The starting design is an 81-residue minibinder against an FHA domain-containing protein from Actinomycetes.

Target sequence: MTGIELGGGPITVGRASPEHAPDVELGPDPQRWVGRLHCTLDFADGMWSVTDNASVNGTLLRHGDVTERLQGRKRLQHGDTLLILGDMTAGGEPLYWELTFLDPHTTQPAPFGPPTPVRHTGPALRYDWVAARAYRVENGVETPITGLRPQGHQLLRYMAGRSTGGASVACDHQALITALWGPREEWAPHRSYTRSDLAGVVRAVRRCIEVDPSRPSILETVTGIGYRLNVSGPAT

Starting design: MARRYVPMLYLFPPDPDPDADRLDVEVRAGDLVARLVRRERRDGRPVAVLETSDGRRLEVPLRPLRRLSVDPVAVYDALRA

Structure prediction before any mutation:
Amino acid sequence: MTGIELGGGPITVGRASPEHAPDVELGPDPQRWVGRLHCTLDFADGMWSVTDNASVNGTLLRHGDVTERLQGRKRLQHGDTLLILGDMTAGGEPLYWELTFLDPHTTQPAPFGPPTPVRHTGPALRYDWVAARAYRVENGVETPITGLRPQGHQLLRYMAGRSTGGASVACDHQALITALWGPREEWAPHRSYTRSDLAGVVRAVRRCIEVDPSRPSILETVTGIGYRLNVSGPAT
Amino acid sequence: MARRYVPMLYLFPPDPDPDADRLDVEVRAGDLVARLVRRERRDGRPVAVLETSDGRRLEVPLRPLRRLSVDPVAVYDALRA
């Protein structure tokens, strides 16, 4: 555990790079789980807040017993913890950087409201950000996804993170290659990653998530562009 | 002059290694500092034992994050008590 005093200005949290050093460095991070400017803490109007800077793996906020994916700018209160994916075990369990915030000027925070149940019709994916687990959703019935390899999990987590309010977005081939293997200048000297490598990962994921992998309806091909993951939206 | 209380961020790495308990642990509340002396079991419960800069000993429950960890919020609140 390392303690850091917070100053008055915006405070960046992330992985160091040759071009940028964040104010709070999370490292070593050789597999690049953490974004270079992953999130920002700022103090304004007598309150601390946190913002995820469109990180690949997202930022979670734990407030009391409730943990949620950070969307937009959120108030940061005494005892809150940020969770940032920093590794995965061989068994697929997520390992988080945990950043616990202490504010001497804040009274005990009020709890978040209760989570709203998620209901969905039709085949889609629901990603549980806290547990780092995926579920197939059919007519309101959830089935756990099993057999995901680590790269397949990374693909689903990335694509689920591109959705906003349950709206699915097509991800182009290059964005997906970069999400799985990093930018080209960071590849091992003898390694090259192509659309064919991406298609292999997509095929393996389809075997785990699709009702019928030969007729994919959850992880769809968008011809000439890339792929789209159909996600379960928030509850009604 | 009295030392100003400042906001803090406490970082816990994603290290699964149970032998990584060699981390220096220090929690500050104003001019008071609590430093971890040892982890032990009290009545079957895992606790952190800390010494404070004002000569107190604190015993706070260890927090089950990924392993038993010192809870900086619990220590800070005990320092202020």

The binder's first strand, Met8 to Phe12, lies between the target's N-terminal segment and its strand running from Glu98 to Leu102, making backbone hydrogen bonds to both. Binder prolines flank this strand, and the second helix rests near target His78 and Leu102. All structures and binding effects here are inferred by computation, not observed.

## Design 1: positions 10 and 24

Problem: What happens if we change binder tyrosine 10 to tryptophan and aspartate 24 to threonine?

Solution: The pair is predicted to be deleterious, and no reliable pose emerges. Tyr10 in the starting design touches target Met1, Gly3 and Leu102, while Asp24 has no steady contact. The larger indole may not fit, though neither edit is tested alone.

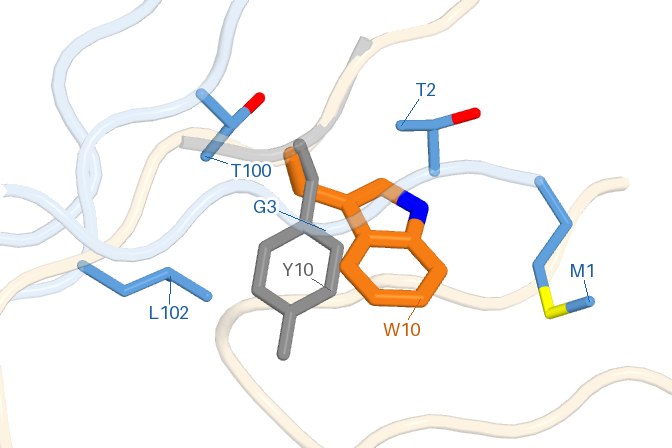
Tyrosine 10 to tryptophan near target Met1, Gly3 and Leu102, with the old side chain gray, the new one orange and target residues blue. In every panel, a dashed line is a polar contact in that particular model; a bond that most other predictions lack is treated as absent in the text.

## Design 2: positions 66 and 76

Problem: How do arginine 66 to isoleucine, in a loop, and tyrosine 76 to valine, in the second helix, fare?

Solution: Together they are predicted to be neutral. Arg66 only grazes the target, so little is lost there. Val76 keeps target Leu102 and Pro104 but gives up His78, suggesting that the ring is dispensable here. The starting design remains the current lead.

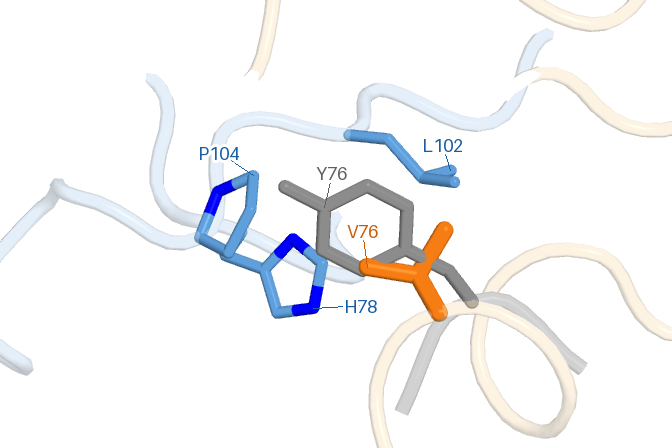
Tyrosine 76 to valine beside target His78, Leu102 and Pro104.

## Design 3: position 8

Problem: What does methionine 8 to glutamine do in the first strand?

Solution: This edit is predicted to stabilize the complex, and it enters the current lead. Gln8 keeps the backbone bond to target Leu102 and the contact with Glu5, but leaves Gly3 and Ile4. Binder Leu11 loses its backbone bond to target Thr2, while binder Asp24 gains one to target Met1. A polar amide may suit the acidic neighbor and let the target's N-terminus settle differently.

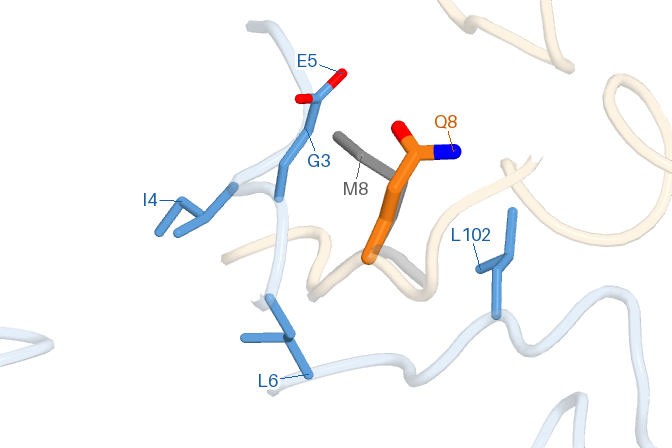
Methionine 8 to glutamine near target Gly3, Ile4, Glu5 and Leu102.

## Design 4: position 26

Problem: Does reversing a second-strand charge, glutamate 26 to lysine, matter?

Solution: The reversal is computed to be neutral and is not kept. Contact with target Thr2 goes, but the bond to target Met1 stays. That bond uses the backbone, which probably explains why either charge serves.

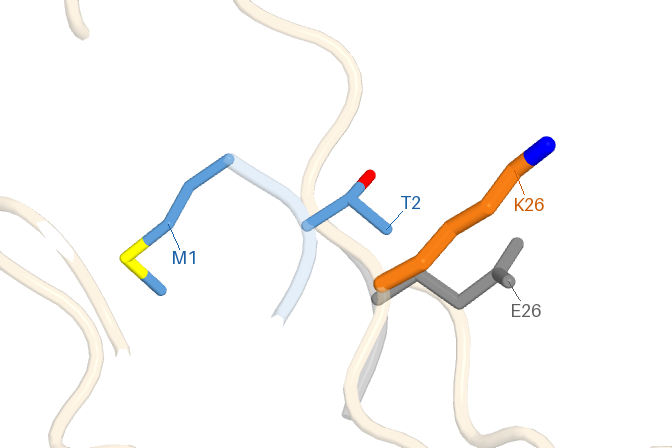
Glutamate 26 to lysine beside target Met1 and Thr2.

## Design 5: positions 10 and 77

Problem: What follows from tyrosine 10 to aspartate with aspartate 77 to methionine?

Solution: The combination is computed to be strongly unfavorable, leaving the pose uncertain. Aspartate cannot replace the broad ring that covers target Met1, Thr2, Gly3 and Leu102, and methionine is ill suited to Asp77's hydrogen bond with target His78. Either loss could matter.

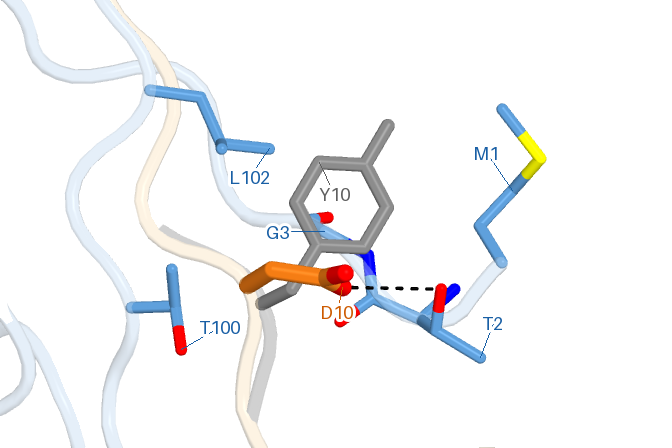
Tyrosine 10 to aspartate among target Met1, Thr2, Gly3, Thr100 and Leu102.

## Design 6: positions 5 and 68

Problem: What about two loop edits, tyrosine 5 to leucine and leucine 68 to serine?

Solution: This design is predicted to bind better and becomes the current lead. Leu5 rests on target Pro104 as tyrosine did, and binder Pro7 now touches that residue too. Position 68 has no lasting contact before or after. Leucine may allow snugger nonpolar packing, but the credit cannot be divided.

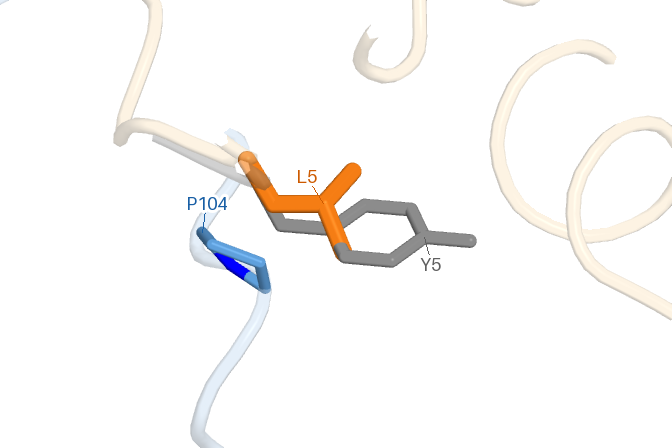
Tyrosine 5 to leucine against target Pro104.

## Design 7: positions 11 and 72

Problem: How does the complex respond to leucine 11 to valine, in the first strand, and proline 72 to glutamate, in the second helix?

Solution: The edits are predicted to destabilize it, so the current lead stands. Val11 retains target Trp97 and Leu99 but no longer reaches Leu26, and binder Phe12 loses its packing against target Glu98. Glu72 adds a hydrogen bond to target Thr100, apparently too little to offset a less well filled hydrophobic pocket.

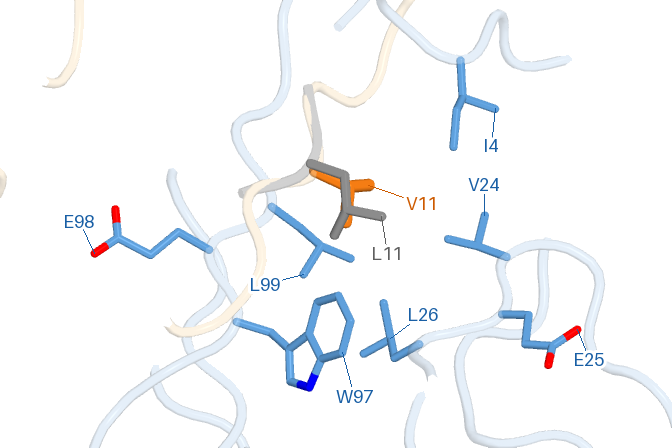
Leucine 11 to valine near target Leu26, Trp97 and Leu99.

## Design 8: positions 13 and 14

Problem: What comes of proline 13 to isoleucine and proline 14 to tyrosine, just past the first strand?

Solution: Binding is predicted to be far worse. Ile13 still meets target Trp97, but where Pro14 nestles against target Gly86, Leu95, Tyr96 and Trp97, tyrosine touches only Leu95. Removing both prolines probably also loosens the loop.

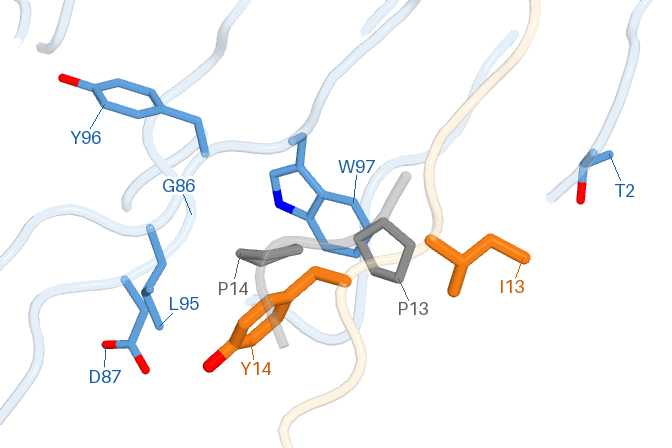
Proline 13 to isoleucine and proline 14 to tyrosine near target Gly86, Leu95, Tyr96 and Trp97.

## Design 9: positions 76 and 77

Problem: Where do tyrosine 76 to leucine and aspartate 77 to glutamate take the second helix?

Solution: They are predicted to be strongly deleterious. Leu76 keeps target Leu102, but both positions lose target His78, including the hydrogen bond from Asp77. Since valine at 76 is tolerated in design 2, suspicion falls on the longer acid at 77, although the designs differ elsewhere too.

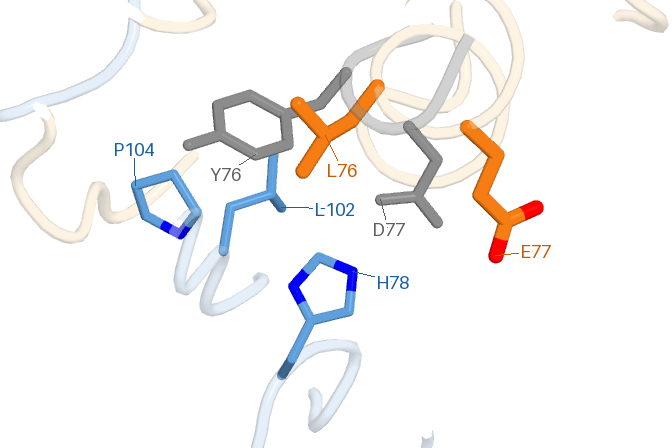
Tyrosine 76 to leucine and aspartate 77 to glutamate near target His78, Leu102 and Pro104.

## Design 10: positions 14 and 63

Problem: What is the effect of proline 14 to lysine with arginine 63 to tyrosine, both in loops?

Solution: The result is computed to be highly unfavorable. Lys14 keeps proline's partners, yet binder Leu11 and Pro13 both lose target Trp97. Tyr63 removes a like-charge encounter with target Arg62 but also a salt bridge to target Glu98. Lost loop rigidity and lost charge pairing are both plausible causes.

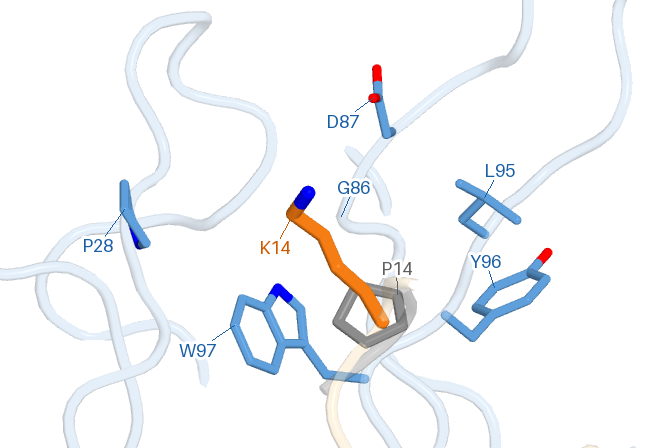
Proline 14 to lysine beside target Gly86, Leu95, Tyr96 and Trp97.

## Design 11: positions 18 and 73

Problem: What do proline 18 to alanine, in the first helix, and valine 73 to alanine, in the second, bring?

Solution: The pair is predicted to be beneficial and joins the current lead. Position 18 makes no steady target contact either way. Val73 sits against target His78 and Gly79, whereas alanine only brushes these, Thr100 and Leu102. The contacts do not explain the gain, though alanine generally suits helices.

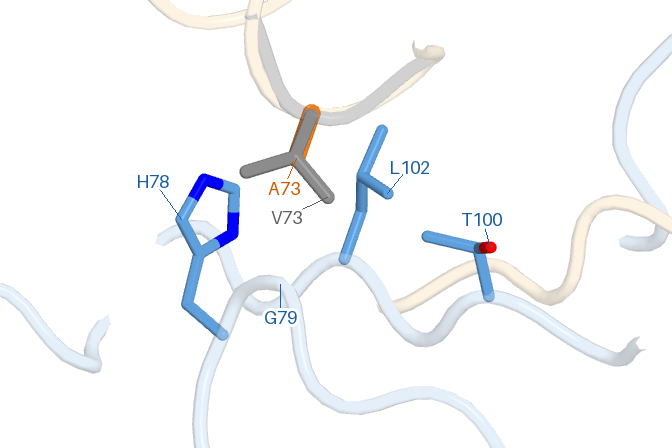
Valine 73 to alanine near target His78, Gly79, Thr100 and Leu102, with the old binder laid onto the new pose.

## Design 12: positions 8 and 24

Problem: How do glutamine 8 to tryptophan and aspartate 24 to methionine compare with the current lead?

Solution: They are predicted to destabilize the complex greatly. Trp8 regains target Gly3 and Ile4, and binder Leu11 again bonds to target Thr2, while Met24 loses the backbone bond to target Met1. This largely undoes the rearrangement of design 3, which may account for the loss.

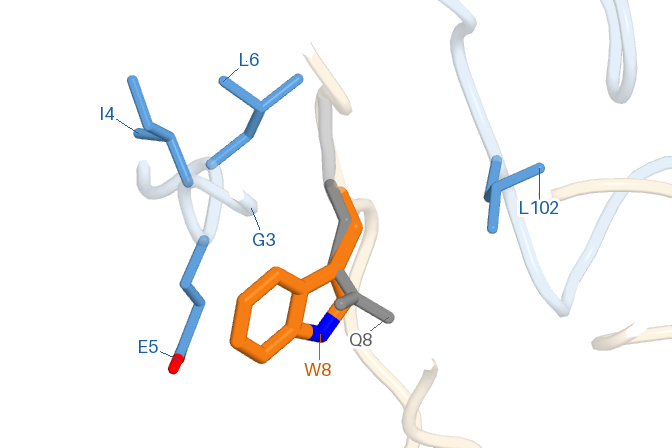
Glutamine 8 to tryptophan near target Gly3, Ile4, Glu5 and Leu102.

## Design 13: positions 26 and 72

Problem: What if we combine glutamate 26 to isoleucine with proline 72 to lysine?

Solution: This design is predicted to bind much worse, with no dependable pose. In the current lead, Glu26 meets target Met1 and Thr2, and Pro72 lies against target Thr100. Position 26 has accepted lysine, so losing the compact proline may matter more, but isoleucine is not tested separately.

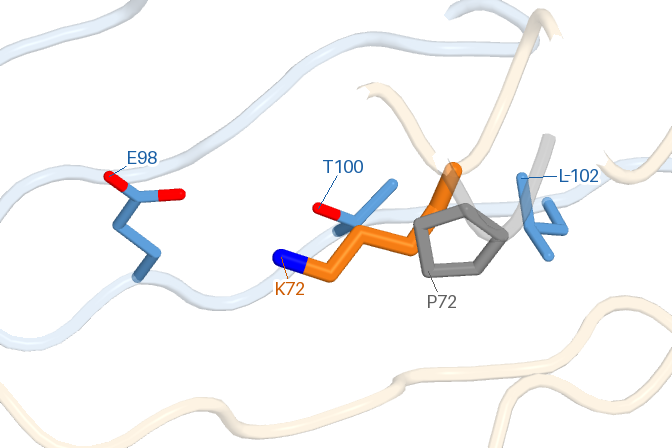
Proline 72 to lysine near target Glu98, Thr100 and Leu102.

## Design 14: positions 8 and 25

Problem: How do two strand edits, glutamine 8 to threonine and valine 25 to isoleucine, perform?

Solution: They are computed to be unfavorable. Thr8 trades target Glu5 for Gly3 and Ile4, and Ile25 only skims target Met1, which valine contacts steadily. Threonine is polar too, so any advantage of glutamine may also depend on its length.

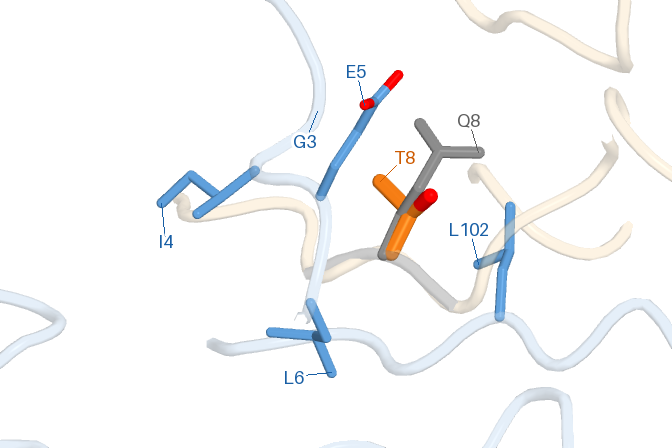
Glutamine 8 to threonine near target Gly3, Ile4, Glu5 and Leu102.

## Design 15: positions 10 and 11

Problem: What results from tyrosine 10 to arginine and leucine 11 to lysine?

Solution: The edits are predicted to be severely deleterious, and the binder cannot be placed with confidence. Tyrosine's ring is gone, and lysine would bring a charge to the site lined by target Leu26, Trp97 and Leu99. Burying that charge is likely costly.

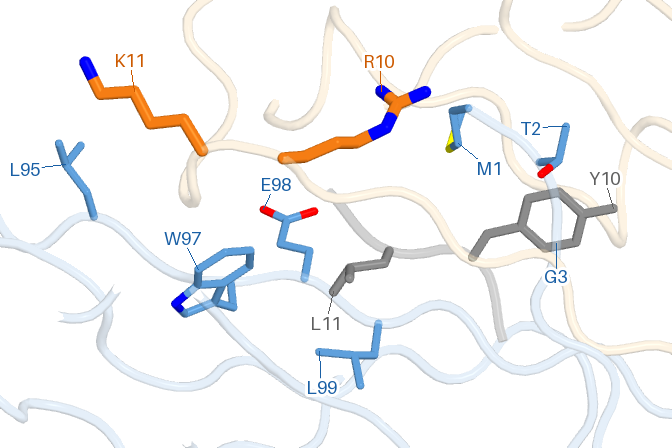
Tyrosine 10 to arginine and leucine 11 to lysine near target Met1, Thr2, Gly3, Trp97 and Leu99, with the variant laid onto the earlier design's pose.

## What this target wants

Design 11 is the best overall, with a confidently modelled interface and far better predicted binding than the start. It carries tyrosine 5 to leucine, methionine 8 to glutamine, proline 18 to alanine, leucine 68 to serine and valine 73 to alanine.

Final design: MARRLVPQLYLFPPDPDADADRLDVEVRAGDLVARLVRRERRDGRPVAVLETSDGRRLEVPLRPLRRSSVDPAAVYDALRA

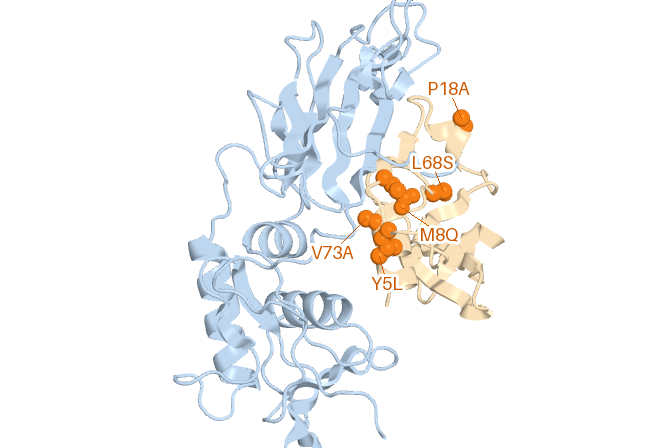
The final complex, with the target pale blue, the binder pale orange and side chains that differ from the start as orange spheres.

The predictions favor a binder strand paired through its backbone with both target segments. It carries glutamine at 8 beside target Glu5, tyrosine at 10, and leucine at 11 reaching target Leu26. Binder Pro7 and Leu9, never varied, add hydrophobic packing around target Leu6 and Phe101, while binder residues 24 to 26 hold target Met1.

Around this core, the favored designs keep binder Pro13 and Pro14 near target Trp97, Arg63 paired with target Glu98, Pro72 on target Thr100, and Asp77 bonded to target His78. Leucine suits binder position 5, alanine suits 73, and 26 accepts either charge.

The predictions argue against charges at binder positions 10, 11 and 72, tryptophan at 8 or 10, and replacing Pro14 or Asp77. These warnings come from paired edits, so each is provisional for the single position.